A tryptophan, the largest of the aromatic side chains, sits on a helix of the target, a RimJ/RimL family protein N-acetyltransferase from Bacteroidota. Charged residues and loops make up much of the site around it. Every structure and outcome here comes from prediction, and none from experiment.

Target sequence: MLPTERLLLRPFQLTDTLFIQELLNTPGWLRYIGDRGVYTEQDAHWYLKDRIIPNYEKFGFGFYCCELRSSGTPIGMCGVVQRPYLNDPDIGFAFLPAFTGQGYALESARAMLAHATEVWKIPTVLAFTTLDNERSIQLLQKIGLQIVGPFSTPDNDEKLLLMSNQAGAGHSPTPQPQGT

The starting design, a 63-residue minibinder: MESKAERMRRAIQEKIEIMVERFEEMAESGDASEAEIERHLPYELRQFRADFKFLEKLLKEEQ

Backbone model:
């Protein structure tokens, strides 16, 4: 559990199926992250069971559900994941359209990066995104990541932009967030 | 010590094992597993095709 000013970042549970189904089928998710085969609530169950929840035990970290503290309403996800084709974990985030442009992504990503480096002791945190995702690139720069160069994944034939908090010995330090 | 290609190979094997377990659970519960498989097959084929292409790239880079 990781509280921020307005959010609580909690582990996903198998009961989060409807939220996962909704989030993974938003236009932003499909455009910038890609289709994950989650079309029904049963698909969302398997996605939670096989793709999200196992990471907590396997790595000690993963993707977390971002809830509004005021209502308990799930509005997005944020976390770090270890991929087989990278040497360090990468940070990611996605929010429902109604909750974009309000600073929630920045708030969650700043808190998550601080937690990853300070509590989990992960020295290098990466990110990657499409080159045209200017909003995400700017957000990642605001929390202290720097552009490294081109990158590709199994899931995306298109060239991506790789970013890191350790490029050039951390010459762009992360602003100090007020989190708990 | 484990290379990226070795990690990728293991991740692919793990994905296959998870798919088998998912199918077994559907069959045991009495759900219509054939229709579910046909609905997901195009996605699964794209994923494995992409994974194997990427593994080939990693193996060549380690030469």
């Amino acid at each position: 559990m990781l509280p921020t000013e307005r959010l609580l970042l909690r582990p996903f549970q198998l009961t989060d199926t409807l939220f996962i189904q909704e989030l993974l089928n938003t236009p932003g998710w499909l455009r910038y992250i890609g289709d994950r085969g989650v079309y029904t609530e049963q698909d969302a169950h398997w996605y939670l069971k096989d793709r999200i929840i196992p990471n907590y035990e396997k790595f000690g970290f993963g993707f977390y559900c971002c809830e509004l503290r005021s209502s308990g309403t799930p509005i997005g996800m944020c976390g770090v994941v270890q991929r087989p084709y990278l040497n360090d974990p990468d940070i990611g985030f996605a929010f429902l359209p109604a909750f974009t442009g309000q600073g929630y992504a920045l708030e969650s990503a700043r808190a998550m990066l601080a937690h990853a480096t300070e509590v989990w002791k992960i020295p290098t945190v990466l990110a990657f995104t499409t080159l045209d995702n200017e909003r995400s690139i700017q957000l990642l720069q605001k929390i202290g990541l720097q552009i490294v160069g081109p990158f590709s994944t199994p899931d995306n034939d298109e060239k991506l932009l790789l970013m890191s908090n350790q490029a050039g010995a951390g010459h762009s330090p992360t602003p100090q967030p007020q989190g708990t | 010590m484990e290379s990226k290609a070795e990690r990728m190979r293991r991740a692919i094997q793990e994905k296959i094992e998870i798919m088998v377990e998912r199918f077994e659970e559907m069959a045991e519960s009495g759900d219509a597993s054939e229709a579910e498989i046909e609905r997901h097959l195009p996605y699964e084929l794209r994923q494995f095709r992409a994974d194997f292409k990427f593994l080939e790239k990693l193996l060549k880079e380690e030469q």

Residues belong to the binder unless marked as the target's. Each mutant is made from, and compared with, the working design, the best one so far.

Problem: What do R7E and A11D in helix 1 do together with Y43W in helix 2?

Solution: The mutant comes out far behind in the prediction and cannot be placed reliably. Before, R7 and A11 lie against target P84, R7 hydrogen-bonds to that loop, and Y43 to the backbone of target R36. Both patches change, so no single mutation can be blamed.

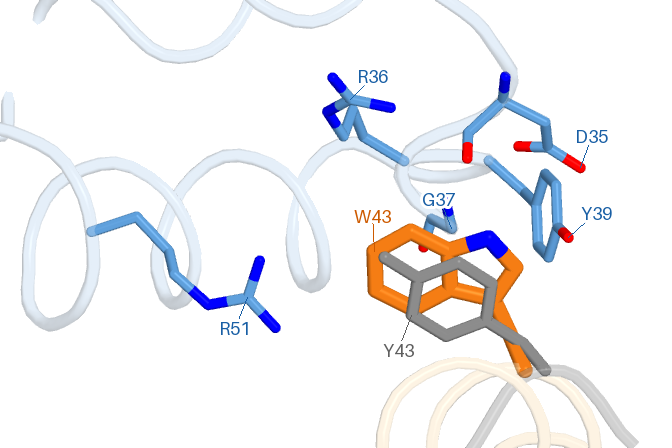
Y43W laid onto the earlier pose by target D35, R36, G37, Y39 and R51, with the old side chain gray, the new orange and the target's residues blue. Here and below, any dashes link polar atoms that lie close in one sampled model; a bond that most other predictions lack is treated as absent in the text.

Problem: How does Q47R in helix 2 fare?

Solution: The modelled interaction is essentially unchanged. Q47 grazes target D155, whereas arginine brings its positive charge near target R51, and E25 loses contact with target W46. Q47 stays.

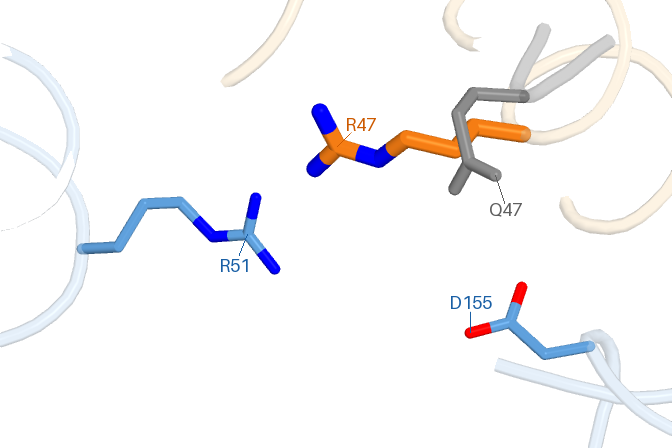
Q47R with target R51 and D155.

Problem: What follows from E17D and I18T in helix 1, plus A50K in helix 2?

Solution: The modelled interaction gets stronger, and this becomes the working design. T18 rests against target D50 as I18 did, perhaps offering a more polar neighbour. K50 keeps alanine's light touch on target P154 and also brushes the oppositely charged target D155. Position 17 has no lasting contact either way. The credit cannot be divided.

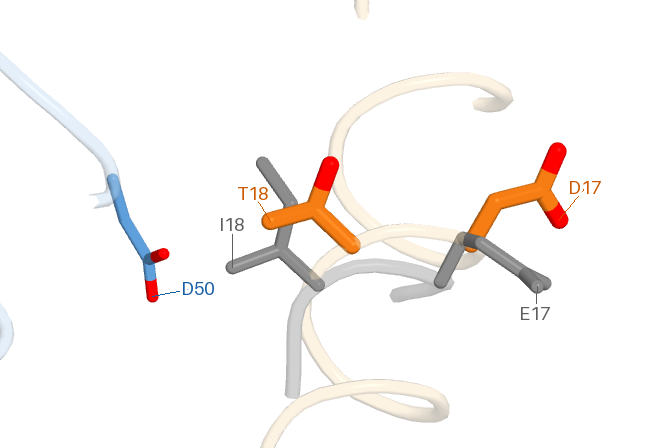
I18T and E17D with target D50.

Problem: Does E36Q in helix 2 make a difference?

Solution: The prediction is about level, so E36 remains. Both side chains only skim target Q42, suggesting that charge matters little here. Elsewhere, E25 loses its salt bridge to target K49.

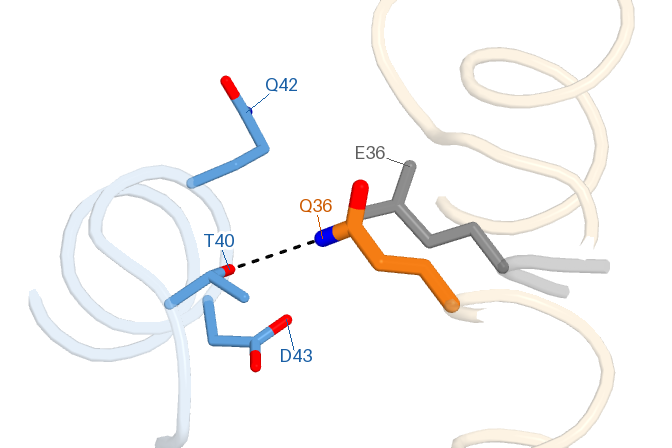
E36Q by target T40, Q42 and D43, with the old binder laid onto the new pose.

Problem: What does L58W in helix 2 do?

Solution: This mutant falls far behind in the prediction, with no dependable placement. Leucine only brushes target Y85, and the much larger indole ring may not fit beside it.

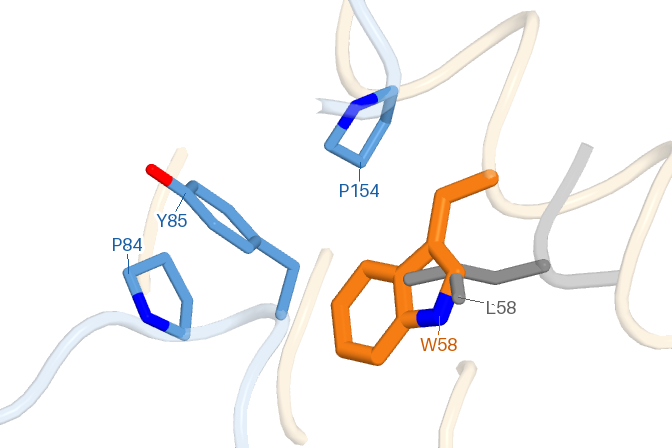
L58W with target P84, Y85 and P154.

Problem: What happens with R7E alone?

Solution: The modelled interaction gets much weaker, and the binder's position becomes uncertain. R7 lies along target P84 and hydrogen-bonds to target N87 and the backbone of target P84 and L86. Glutamate is shorter and cannot donate hydrogen bonds to backbone carbonyls, a likely reason. This mutation could by itself account for the first mutant's result.

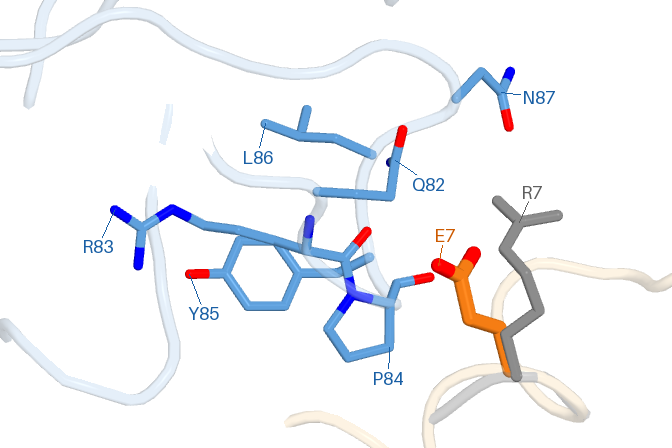
R7E laid onto the earlier pose beside the target loop from Q82 to N87.

Problem: How do R7Y and R22M in helix 1 combine with Y43F in helix 2?

Solution: Together they land far behind in the prediction, without a trustworthy pose. Tyrosine cannot reproduce R7's spread of hydrogen bonds. R22 lies against target W46 and forms a salt bridge with target D50, which methionine cannot do. Y43 also loses its hydroxyl, and the effects cannot be separated.

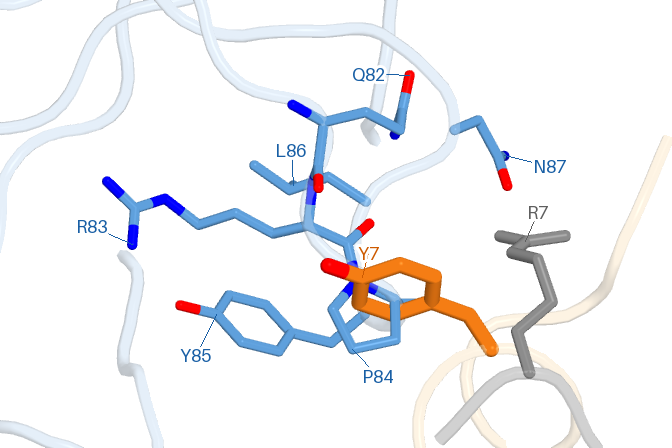
R7Y laid onto the earlier pose beside the target loop from Q82 to N87.

Problem: What is the effect of F54K in helix 2?

Solution: The modelled interaction gets weaker. F54 nestles among target Y85, S152, T153 and P154. Lysine keeps target Y85 and P154 and reaches target D155, but the binder shifts, bringing K15 near the similarly charged target R51. A flat ring probably fills this spot better than a flexible, charged chain.

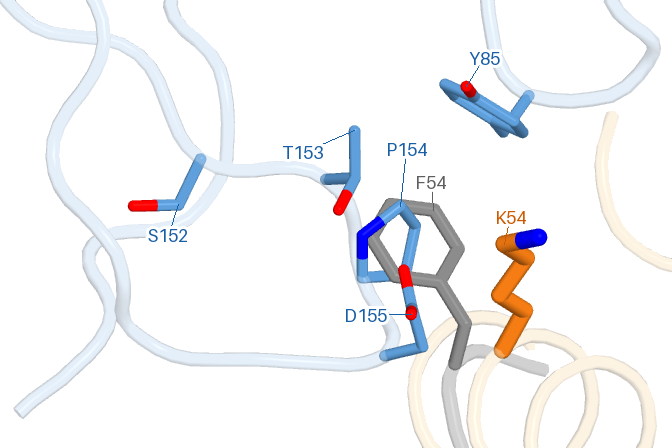
F54K with target Y85, S152, T153, P154 and D155.

Problem: How does the design respond to D51L in helix 2?

Solution: It comes out far behind in the prediction. D51 sits near target D155, an apparent repulsion that leucine removes, though it only grazes target P154. Meanwhile F54 loses target T153, and K15 approaches target R51. These small changes do not fully explain so large a drop.

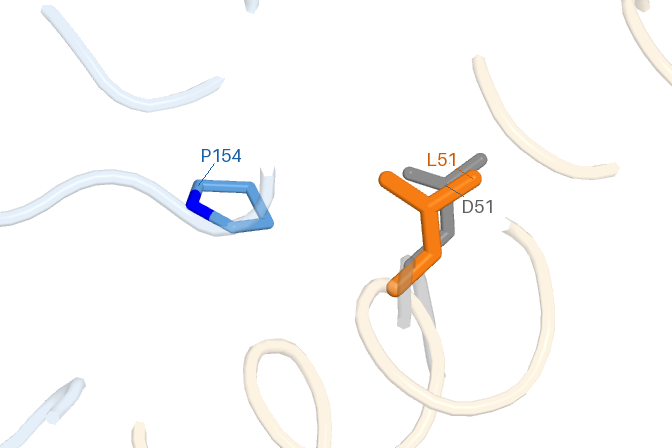
D51L with target P154.

Problem: What comes of M8V and E14Q in helix 1 with R39N in helix 2?

Solution: The modelled interaction is far weaker, and no reliable pose emerges. M8 spans target P84 and P154, while E14 and R39 form salt bridges with target K58 and D43, respectively. Valine has less reach and the amides carry no charge, so any of these mutations could contribute.

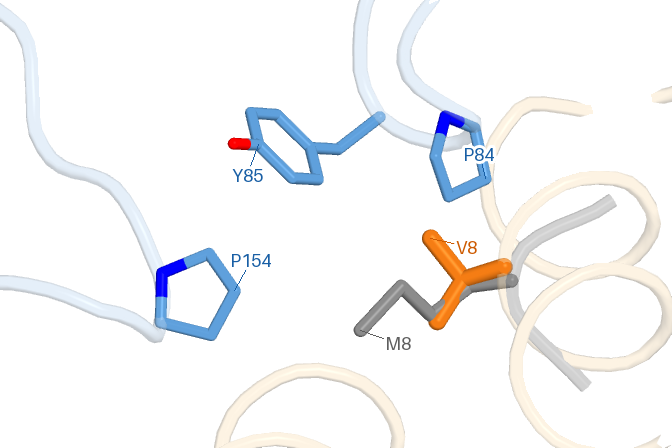
M8V laid onto the earlier pose by target P84, Y85 and P154.

Problem: Where do R7N, R22H and L58M leave the design?

Solution: Far behind in the prediction. N7 still meets target P84 but lacks arginine's hydrogen bonds. H22 keeps target W46 and trades the salt bridge with target D50 for a hydrogen bond. M58 sits more fully against target Y85, and K4 gains target N87. The lost polar contacts may outweigh this packing, though no mutation is isolated.

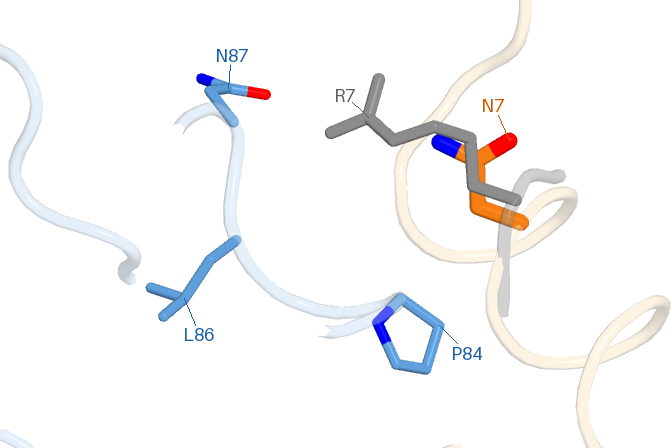
R7N with target P84, L86 and N87.

Problem: What does A32Y do in the loop between the helices?

Solution: The mutant comes out ahead in the prediction and becomes the working design. Alanine has no regular partner, but tyrosine reaches target Q42, plausibly extending the interface. H40 also gains a hydrogen bond to the backbone of target G37, K15 meets target R51, and D51 is no longer close to target D155.

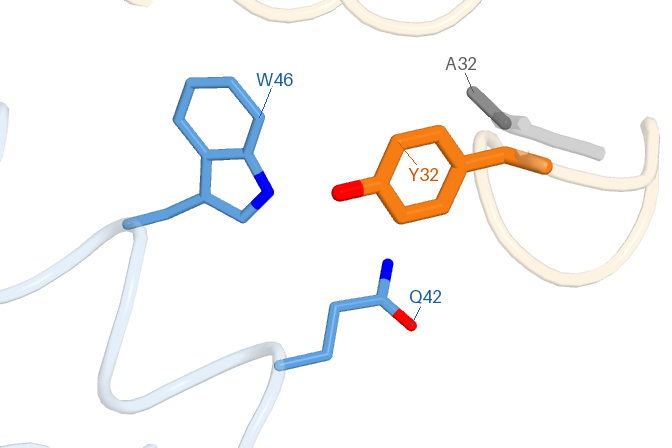
A32Y with target Q42 and W46.

Problem: What about R7L, M8L and R22K, all in helix 1?

Solution: The modelled interaction weakens sharply, and the placement is unreliable. Leucine cannot make R7's hydrogen bonds to target P84 and N87. The milder swaps could also disturb M8's fit against target P84 and P154, or R22's against target W46.

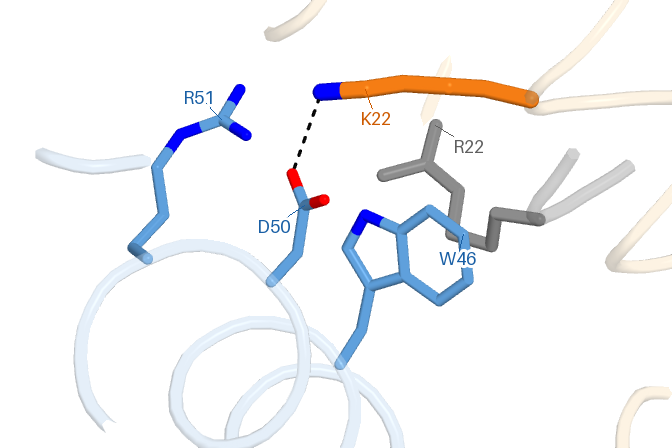
R22K with target W46, D50 and R51.

Problem: What happens with Y43F alone?

Solution: The modelled interaction strengthens, and the mutation joins the working design. Tyrosine hydrogen-bonds to the backbone of target D35 and R36. Phenylalanine gives that up but keeps contact with target R36 and G37 and settles against target D35 too. The ring's fit seems to matter more than the hydroxyl. The earlier triple mutant containing Y43F therefore probably suffered from its other mutations.

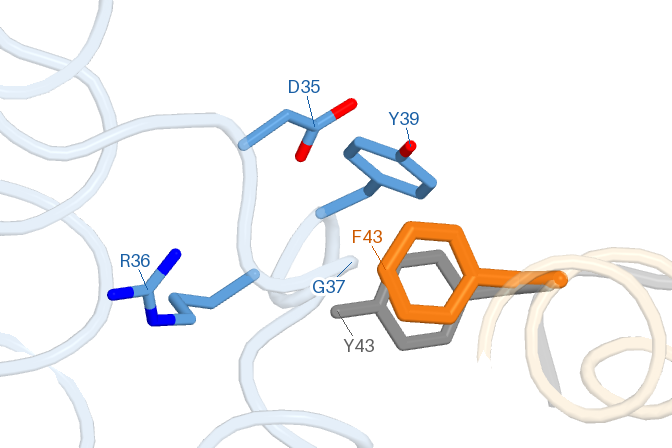
Y43F with target D35, R36, G37 and Y39.

Problem: How does H40M in helix 2 turn out?

Solution: It finishes behind in the prediction. H40 rests on target G37 and hydrogen-bonds to its backbone, whereas methionine merely brushes target D43 and W46. Y32 gains a hydrogen bond to target W46, but R22 nears the positive target R51. Losing the hold on target G37 is a plausible cause.

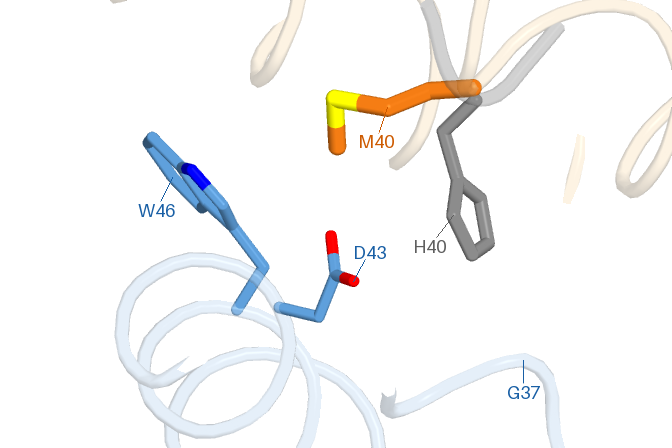
H40M with target G37, D43 and W46.

Problem: What does P42I in helix 2 change?

Solution: The modelled interaction gets weaker. Neither residue keeps contact with the target, yet H40 leaves target G37 to hydrogen-bond with target D43, and F43 loses target D35. Proline may shape the helix so that these neighbours meet the target loop.

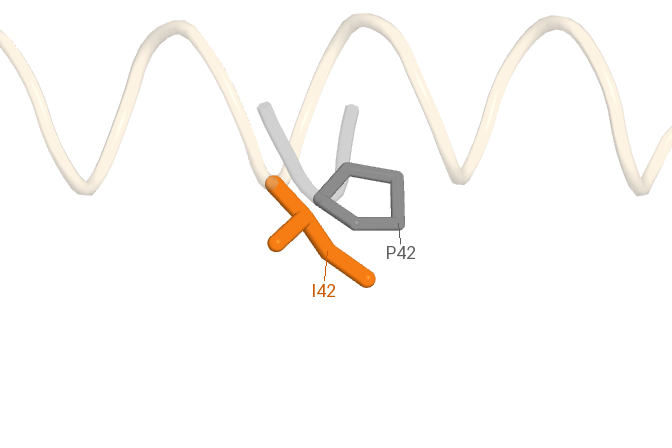
P42I, with no target residue near enough to be drawn.

Problem: What results from K15D in helix 1?

Solution: The prediction hardly moves, and K15 stays. Aspartate turns an apparent repulsion with target R51 into a salt bridge, but H40 no longer lies against target G37. The two changes may offset each other.

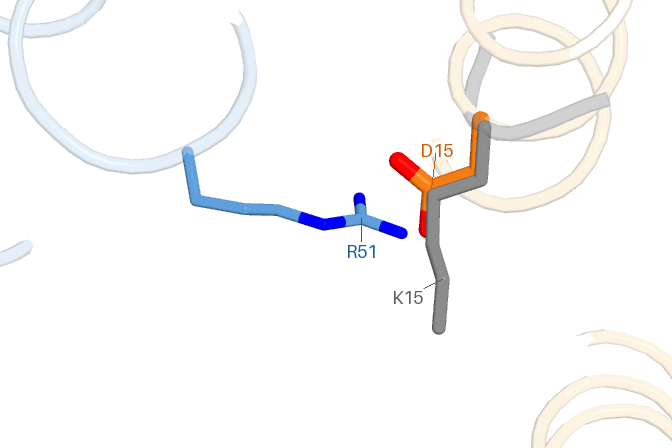
K15D with target R51.

Problem: How do R22Y, F54Y and K57Y fare together?

Solution: They come out far behind in the prediction, with no reliable pose. Tyrosine cannot keep R22's salt bridge to target D50. It may also crowd F54's place beside target Y85 and P154, or disrupt K57's hydrogen bond to target S152. Which matters most is unresolved.

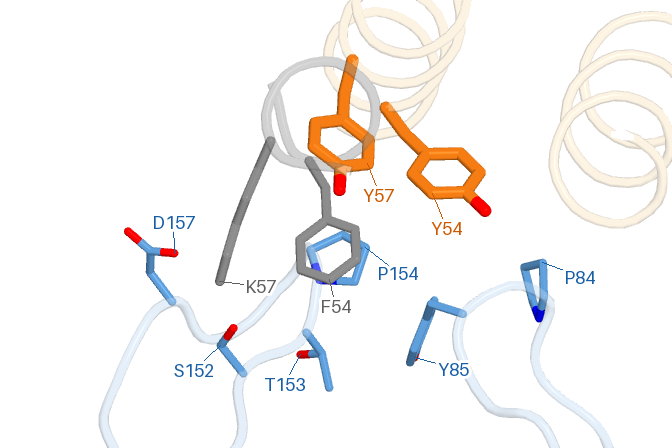
F54Y and K57Y laid onto the earlier pose by target P84, Y85, S152, T153, P154 and D157.

The best design overall carries E17D, I18T, A32Y, Y43F and A50K. It comes out far ahead of the start in the prediction, with a confidently modelled interface.

Final sequence: MESKAERMRRAIQEKIDTMVERFEEMAESGDYSEAEIERHLPFELRQFRKDFKFLEKLLKEEQ

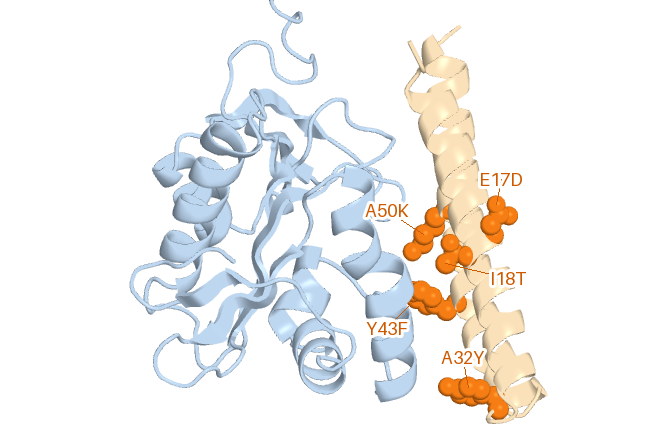
The final complex, with the target pale blue, the binder pale orange and the side chains that differ from the start as orange spheres.

The predictions favor a binder that holds the target's loops on both sides of the site. Position 7 needs arginine's reach and hydrogen-bond donors for target P84 and N87, while position 54 suits phenylalanine between target Y85 and P154. Across the site, they favor H40 and F43 against the target's D35 to G37 loop, P42 as likely support, and Y32 against target Q42.

Other modelled contacts are less individually tested. R22, E25 and M26 surround target W46, with R22 and T18 meeting target D50. M8 bridges the target's P84 and P154, and E14 and R39 pair with target K58 and D43.

The predictions argue against replacing R7, and against tryptophan at 58, lysine at 54, leucine at 51, isoleucine at 42 and methionine at 40. Removing an apparent charge repulsion, at 15 or 51, brings no predicted gain by itself.